Biochemist: The target is a YhcH/YjgK/YiaL family protein: MIVSSLQAWPAQQAAFHPAIRQALAFIASQDFQRFAPGKIDLIPGKLFCLLQEMESVPFAQARPESHKQFIDIQYLISGEERMGVSRAESGCPRVTEDRTPQQDILFWHVEDEETQITLKPGMFAVFFPQDIHRPCCHPRDGERQHIRKAVMKIDRALLEEGL

The starting binder is a nanobody, numbered sequentially rather than by an antibody scheme: EVQLQASGGGFVQPGGSLRLSCAASGATLDNSSVGWFRQAPGKEREFVSAIISLDGVLHYYADSVKGRFTISRDNSKNTVYLQMNSLRAEDTATYYCAWKDLLRAGVGYEYWGQGTQVTVSS

The predicted pose of the binder on its target:
């Protein structure tokens, strides 16, 4: 997992895989003032951007999830989003539902206290397949947010030669 | 008006080579994604390779073609190439090129060329 911002990211570029850098460059090139939910394909089925709009939920109502095939870059456009984060390789989280390969999503039960991060506008998080994340949570209890975010999906096969 | 001309297909023996071309008119290769896709009879269209030119140039390959195929571009000819080496029977398909402008917010037009047939057979 990587957490950063578009402001800080250019100084950190050497730490990022080239495909992740190009996906972030795409996000940085977009004008979100005329936001509309939808999908933008850079490579159909392999590299695409989901423009999403939603209301946040209480932390306990959100489901911890991960992805087997795609790497996520979740960029916050507006609102605030809290996420719980856990390590799949730690052995404590357990898969409760596996919807692969038809849907690239697994759901988890996480009993232990989760690491929490809060994304603000201009921040992003990179989630690899081992990164369990509980998305779309209120930043503070009872504080509902209208969230707009861009989610870059990168097929991990595009990176396997260099990861 | 964007138009894509795919060419360079043909008949070749296993282990042979071909070079496909995708010539673009009404479009620029800068700030773009240009991809090659293929479809064999009775199969779904599949990704082969792409070149994305946005704040640098990156080349992407499907696992099945890595090390055998090379994508490149020539800006002076507004053309993208796919050099296909060590061809196999399973590479037999109709090959399509596609182009996308990456800077047009809210408008995700994809333009597709006509296919060019590649047949690998002894």
């Amino acid at each position: 997992m990587i957490v950063s911002s578009l402001q800080a990211w250019p100084a950190q570029q050497a730490a990022f895989h080239p495909a992740i850098r190009q996906a972030l460059a795409f996000i940085a090139s977009q004008d979100f003032q005329r936001f509309a939910p939808g999908k933008i394909d850079l490579i159909p089925g392999k590299l695409f951007c989901l423009l999403q709009e939603m209301e946040s939920v209480p932390f306990a109502q959100a489901r911890p999830e991960s992805h087997k095939q795609f790497i996520d870059i979740q960029y916050l456009i507006s609102g605030e989003e809290r996420m719980g984060v856990s390590r799949a390789e730690s052995g404590c989280p357990r898969v409760t539902e596996d919807r692969t390969p038809q849907q690239d999503i697994l759901f988890w039960h996480v009993e232990d206290e989760e690491t929490q991060i809060t994304l603000k506008p201009g921040m992003f998080a990179v989630f690899f397949p081992q990164d369990i994340h509980r998305p779309c949570c209120h930043p503070r209890d009872g504080e509902r947010q209208h969230i707009r975010k861009a989610v870059m999906k990168i097929d991990r096969a595009l990176l396997e030669e260099g990861l | 008006e964007v138009q894509l001309q795919a060419s360079g297909g043909g008949f070749v023996q296993p282990g042979g080579s071909l070079r496909l071309s995708c010539a673009a008119s009404g479009a620029t290769l800068d700030n773009s994604s240009v991809g090659w896709f293929r479809q064999a009879p009775g199969k779904e269209r599949e990704f082969v390779s792409a070149i994305i030119s946005l704040d640098g140039v990156l080349h992407y390959y499907a696992d099945s073609v890595k090390g055998r195929f090379t994508i490149s571009r020539d800006n002076s000819k507004n053309t993208v190439y796919l050099q296909m080496n060590s061809l196999r029977a399973e590479d037999t398909a109709t090959y399509y090129c596609a182009w996308k402008d990456l800077l047009r917010a809210g408008v995700g037009y994809e333009y597709w060329g006509q296919g060019t047939q590649v047949t690998v057979s002894s």

Where do they meet?

Structural biologist: On the target's helical stretch from Pro18 to Ser29 and the neighboring strand and loop around Leu42, Ile43 and Pro44. The binder uses all three CDR loops and some framework. Every structure and binding effect here is computed, not measured in a laboratory.

Biochemist: Take the binder substitutions p.Leu103Phe + p.Glu110Arg. In CDR3, Leu103 grazes target Ser29, and Glu110 lies near the similarly charged target Asp41.

Structural biologist: The mutant ranks much lower. Reversing the charge sounds favorable, but no reliable complex emerges, so the cause is unclear.

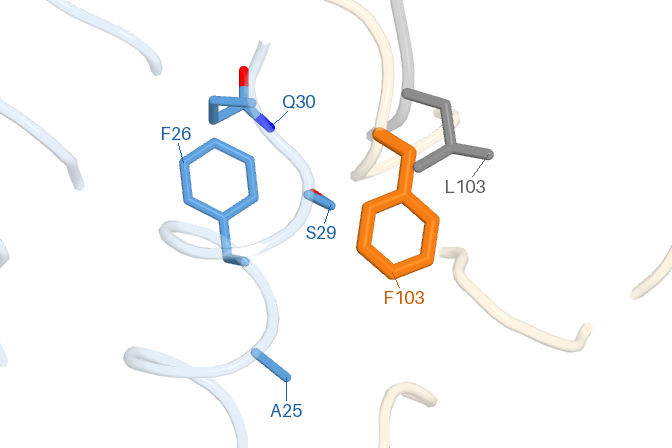
The p.Leu103Phe substitution near target Ser29 and Gln30, with the old side chain gray, the new one orange and target residues blue. Only one of the repeated predictions is pictured each time, with dashes for its possible hydrogen bonds; the text follows the consensus of the predictions, so the two can differ.

Biochemist: And p.Leu54Arg + p.Leu102Ile? These leucines, in CDR2 and CDR3, both rest against target Phe26. Leu102 also contacts target Leu42 and hydrogen-bonds through its backbone to target Gln30.

Structural biologist: Predicted binding is far weaker, with no dependable placement. Charge or altered branching may disrupt the hydrophobic cover over Phe26.

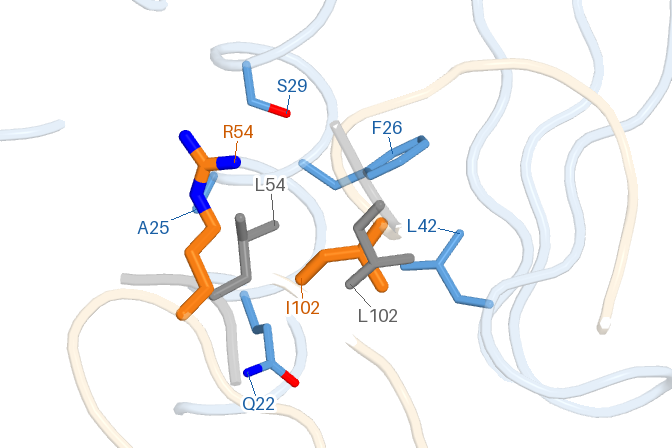
The p.Leu54Arg + p.Leu102Ile mutant overlaid on the earlier pose, near target Phe26 and Leu42.

Biochemist: What about p.Leu54Phe + p.Leu103Gly, at the leucines beside target Phe26 and Ser29?

Structural biologist: It ranks lower. Phe54 spreads across target Ala25, Phe26 and Ser29, but the binder moves: its Ile52 loses target Gln22, and its Phe37 loses target Pro44. Those losses probably outweigh the gains.

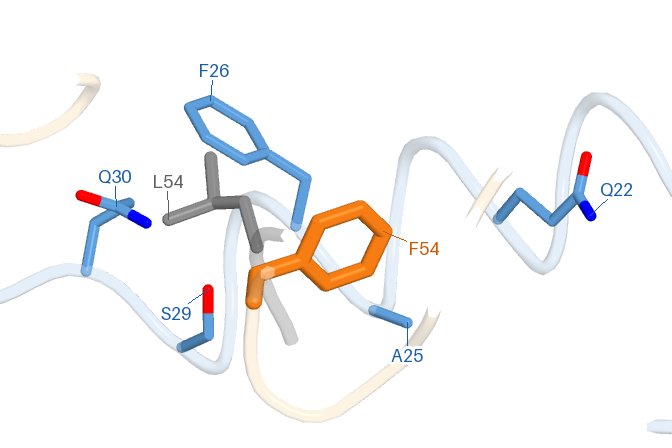
The p.Leu54Phe substitution near target Ala25, Phe26 and Ser29, with the old binder overlaid on the new pose.

Biochemist: How does p.Asp55Gly + p.Val107Arg fare? Asp55 in CDR2 brushes target Ala25, while Val107 in CDR3 has no lasting contact.

Structural biologist: Predicted binding is stronger, and this becomes the working design. Arg107 only skims target Lys39, but the backbones of binder Leu54 and Gly56 gain hydrogen bonds to target Gln22. Glycine may let the loop bend toward it, though neither substitution is tested alone.

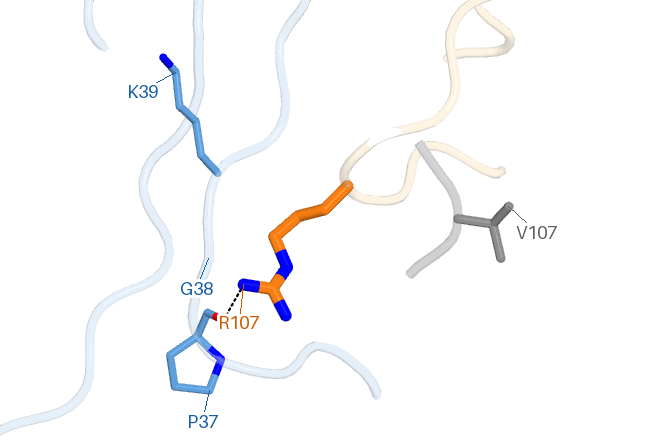
The p.Val107Arg substitution near target Lys39, with the old binder overlaid on the new pose.

Biochemist: Consider p.Ile52Asn + p.Ser53Met + p.Leu58Thr + p.Glu110Tyr. In CDR2, Ile52 contacts target Ile43 and Gln22, with a backbone hydrogen bond to the latter, and Leu58 meets target Pro18 and Gln22. Ser53 and Glu110 just brush target Gln22 and Pro44, respectively.

Structural biologist: This falls far below the working design, and its position is uncertain. Making two hydrophobic contact residues polar is a plausible cause.

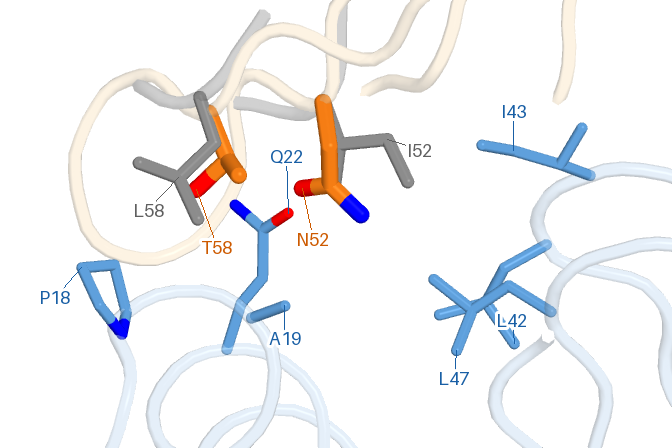
The p.Ile52Asn + p.Leu58Thr substitutions overlaid on the earlier pose, near target Pro18, Gln22 and Ile43.

Biochemist: And p.Ile52Leu + p.Glu110Leu, by target Gln22, Ile43 and Pro44?

Structural biologist: The mutant ranks higher and is carried forward. Leu52 keeps the old contacts and adds target Leu42, while Leu110 settles against Pro44. Binder Ala105 gains target Ile40 and a backbone hydrogen bond to target Gln30. Broader nonpolar contact probably helps.

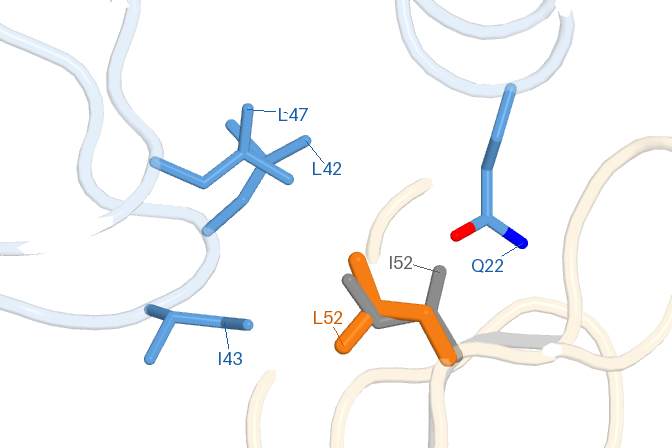
The p.Ile52Leu substitution beside target Gln22, Leu42 and Ile43.

Biochemist: What of p.Leu58Lys + p.Leu102Pro + p.Gly106Leu + p.Leu110Asp? The leucines cover target Pro18, Phe26 and Pro44, respectively, and Gly106 in CDR3 skims target Phe35.

Structural biologist: Predicted binding is much weaker. The binder repositions, and Leu106 reaches target Gln30, Phe32, Ile40 and Leu51. But Pro102 and Asp110 disengage, and Lys58 meets only target Ala19. One new hydrophobic anchor apparently cannot replace three.

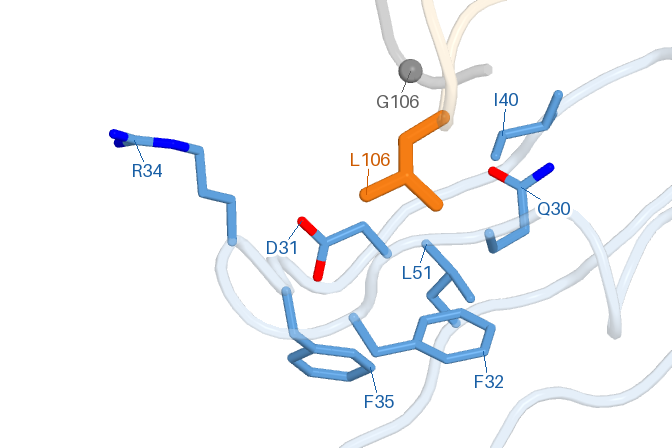
The p.Gly106Leu substitution among target Gln30, Phe32, Ile40 and Leu51.

Biochemist: Then p.Leu52Tyr + p.Ser53Arg? Leu52 sits among target Gln22, Leu42 and Ile43, with Ser53 at the fringe of Gln22.

Structural biologist: It ranks far lower and finds no convincing fit. The larger side chains may crowd this spot.

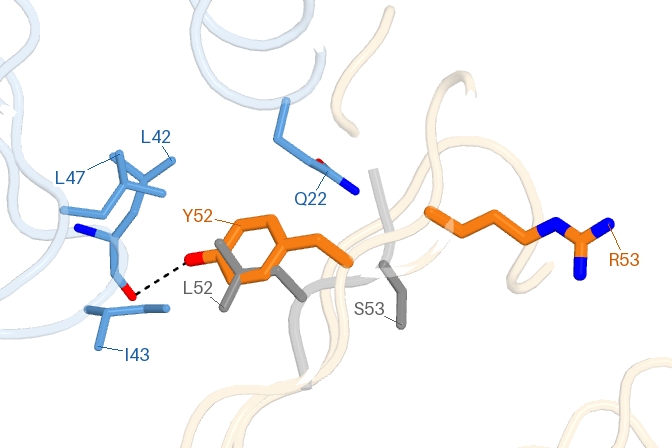
The p.Leu52Tyr + p.Ser53Arg substitutions near target Gln22, Leu42 and Ile43.

Biochemist: How about p.Thr28Leu + p.Ala105Leu? Thr28 in CDR1 is off the interface. Ala105 nestles among target Phe26, Gln30, Phe35 and Ile40.

Structural biologist: Predicted binding is weaker. Leu28 stays uninvolved, and Leu105 keeps only Gln30 and Ile40, without the backbone hydrogen bond. Leucine may seat poorly in this particular loop context.

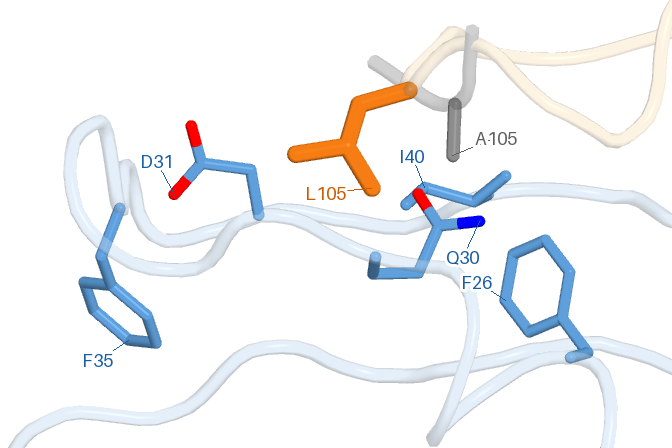
The p.Ala105Leu substitution near target Phe26, Gln30 and Ile40.

Biochemist: And p.Leu52Val + p.Leu58Met, at the leucines flanking target Gln22?

Structural biologist: The ranking drops sharply. The binder slides, Val52 ends up against target Ala25 and Ser29, and Met58 loses target Pro18. Valine may be too short to bridge Gln22 and target Ile43.

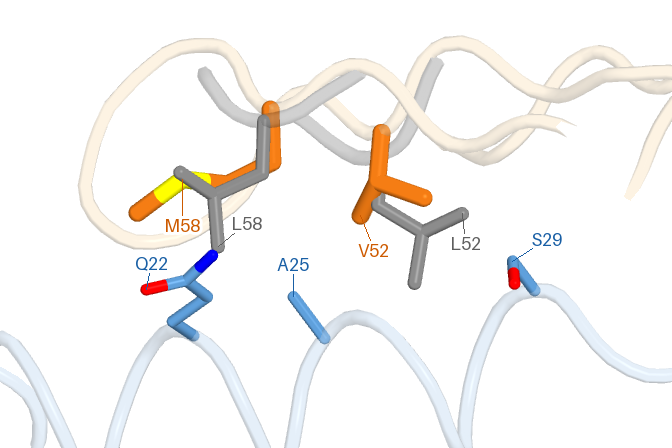
The p.Leu52Val + p.Leu58Met substitutions near target Gln22, Ala25 and Ser29, with the old binder overlaid on the new pose.

Biochemist: Take p.Ser33Phe + p.Leu54Tyr + p.Leu58Ser + p.Leu103Trp. Ser33 in CDR1 hydrogen-bonds to the backbone of target Leu42. Leu54 and Leu58 cover target Phe26 and Pro18, and Leu103 grazes target Ser29 and Gln30.

Structural biologist: Predicted binding is far weaker, with no trustworthy arrangement. Three new aromatics could crowd the interface, but the causes cannot be separated.

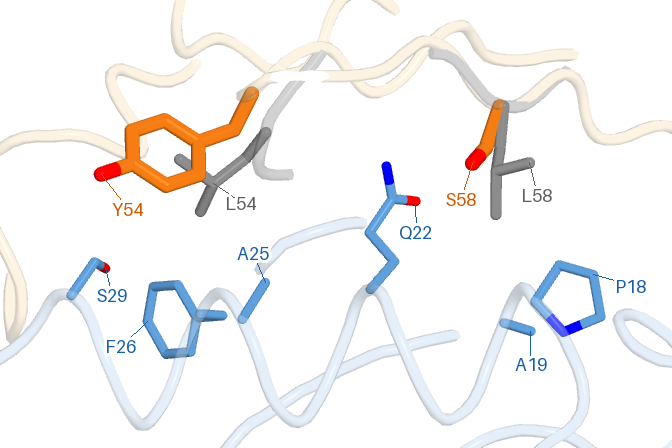
The p.Leu54Tyr + p.Leu58Ser substitutions overlaid on the earlier pose, near target Pro18, Gln22 and Phe26.

Biochemist: What about p.Leu54Tyr + p.Gly55Phe, beside target Phe26 and Ala25?

Structural biologist: That ranks much lower, again without a credible complex. Adjacent rings might distort the turn that hydrogen-bonds to target Gln22.

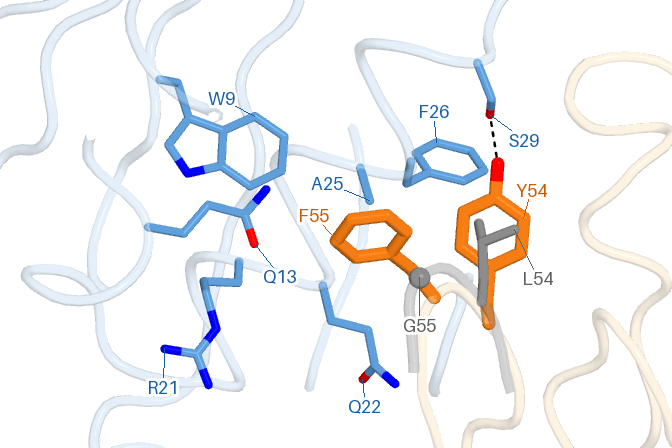
The p.Leu54Tyr + p.Gly55Phe substitutions near target Gln22, Ala25 and Phe26.

Biochemist: And p.Ser33Gly + p.Ala105Gly, where serine bonds to target Leu42 and alanine sits by target Phe26 and Ile40?

Structural biologist: Predicted binding is weaker. Gly33 loses contact, and Gly105 keeps only its backbone hydrogen bond to target Gln30. Removing side chains likely leaves gaps.

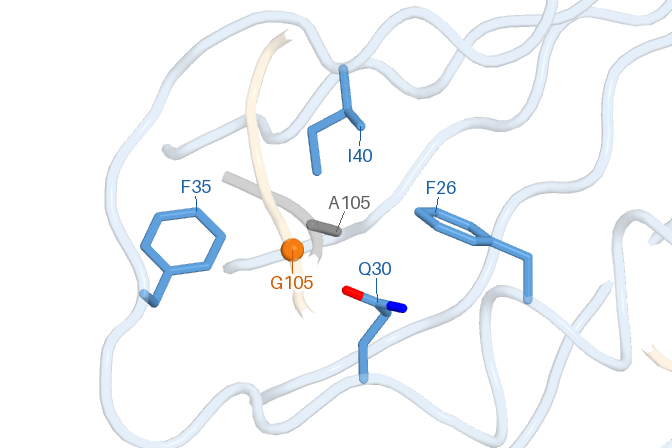
The p.Ala105Gly substitution near target Phe26, Gln30, Phe35 and Ile40.

Biochemist: How does p.Ala50Ser + p.Leu54Met do? Ala50 in CDR2 touches target Ile43, and Leu54 lies against target Phe26.

Structural biologist: The mutant ranks lower. Both contacts survive and Met54 adds target Ala25 and Ser29, while binder Lys66 loses a hydrogen bond to the backbone of target Ala157. The contacts offer no clear explanation.

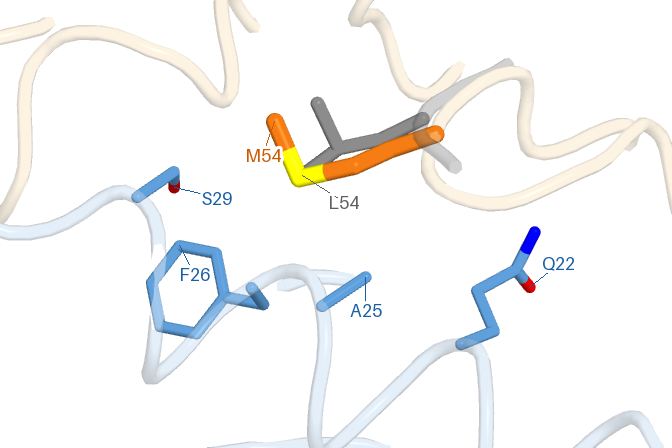
The p.Leu54Met substitution beside target Ala25, Phe26 and Ser29.

Biochemist: Then p.Ser33Asp + p.Leu58Met, at the residues meeting target Leu42 and Pro18?

Structural biologist: Predicted binding weakens greatly. Met58 keeps its partners and adds target Ala19, but Asp33 disengages and the binder moves. A carboxylate probably suits the nonpolar surface around Leu42 poorly.

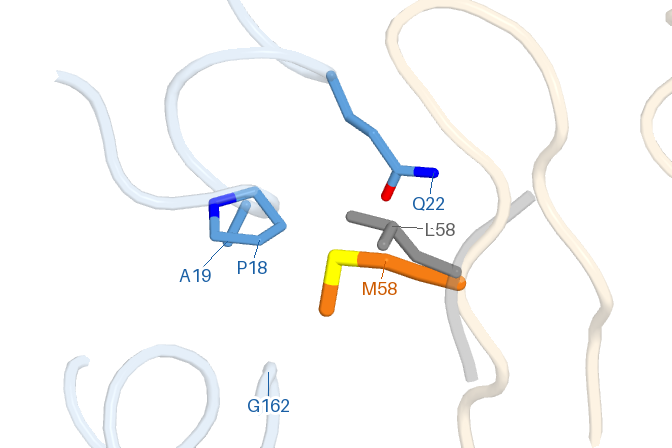
The p.Leu58Met substitution near target Pro18, Ala19 and Gln22.

Biochemist: What of p.Leu29Phe + p.Ser33Ile + p.Ala105Leu + p.Gly106Arg? Binder Leu29 in CDR1 is off the interface, Ser33 bonds to target Leu42, Ala105 sits by target Phe26 and Ile40, and Gly106 skims target Phe35.

Structural biologist: It ranks higher and becomes the working design. Ile33 trades the hydrogen bond for hydrophobic contact with Leu42 and target Ile43. Leu105 now reaches Phe26 as well as target Gln30 and Ile40, and binder Asp63 gains a salt bridge to target Lys46. Phe29 remains uninvolved, and Arg106 lies near target Arg34, a possible repulsion. Ile33 is a plausible contributor, but nothing isolates it.

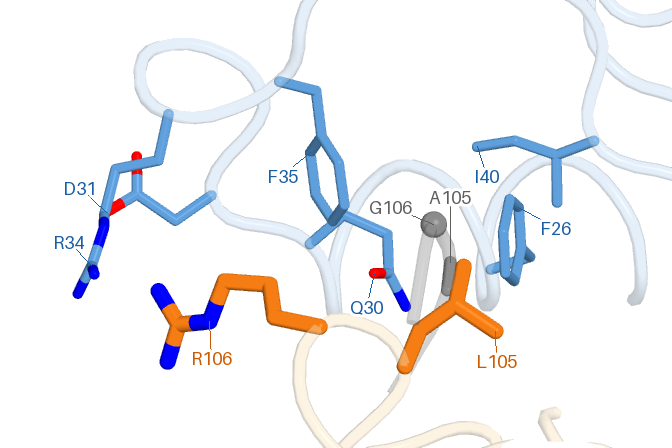
The p.Ala105Leu + p.Gly106Arg substitutions near target Phe26, Gln30, Arg34 and Ile40.

Biochemist: And p.Ile33Leu + p.Gly55Val? Ile33 spans target Leu42 and Ile43, while Gly55 brushes target Arg21, Gln22 and Ala25.

Structural biologist: Predicted binding is much weaker. Val55 contacts Ala25 and makes a backbone hydrogen bond to Gln22, but binder Leu33 and Leu52 both lose Ile43, and binder Tyr60 loses its hydrogen bond to Gln22. Side-chain shape seems to matter as well as hydrophobicity.

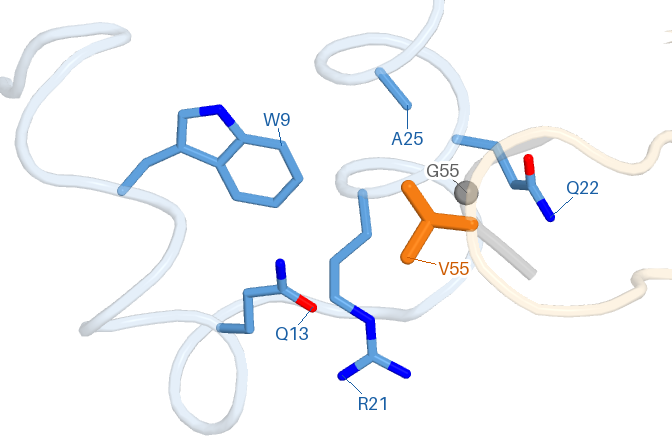
The p.Gly55Val substitution near target Arg21, Gln22 and Ala25.

Biochemist: Which design is best overall?

Structural biologist: The one carrying p.Leu29Phe + p.Ser33Ile + p.Ile52Leu + p.Asp55Gly + p.Ala105Leu + p.Gly106Arg + p.Val107Arg + p.Glu110Leu. It ranks far above the start, with a confidently predicted interface: EVQLQASGGGFVQPGGSLRLSCAASGATFDNSIVGWFRQAPGKEREFVSAILSLGGVLHYYADSVKGRFTISRDNSKNTVYLQMNSLRAEDTATYYCAWKDLLRLRRGYLYWGQGTQVTVSS

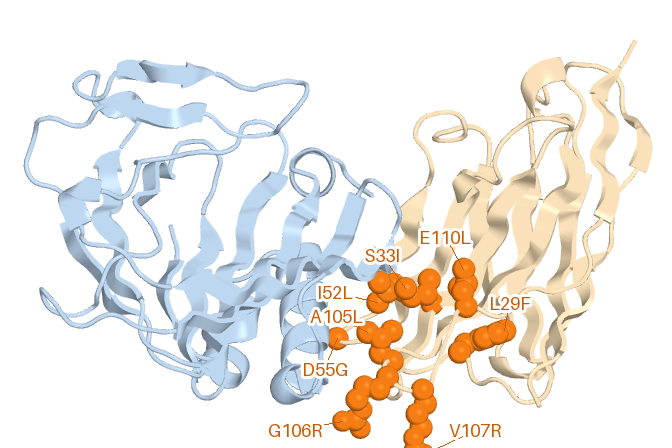
The whole final complex, with the target pale blue, the binder pale orange and side chains differing from the start as orange spheres.

Biochemist: So what does this target want from a binder?

Structural biologist: The predictions favor well-fitted hydrophobic side chains. Binder Ile33, Phe37, Phe47 and Leu52 cover the target's Leu42 to Pro44 patch. Leucines at binder positions 54, 102 and 105 surround target Phe26, and Leu58 covers target Pro18. Target Gln22 takes hydrogen bonds from binder Tyr60 and the CDR2 backbone, with glycine favored at 55. At the edge, binder Asp63 and Lys66 pair with target Lys46 and Glu161.

The predictions discourage aromatics at binder positions 52, 54 and 55, polar or charged replacements for the central leucines, and glycine or aspartate at 33. Since every mutant combines substitutions, these preferences are inferences, and extra contacts at one position can come at the cost of the overall fit.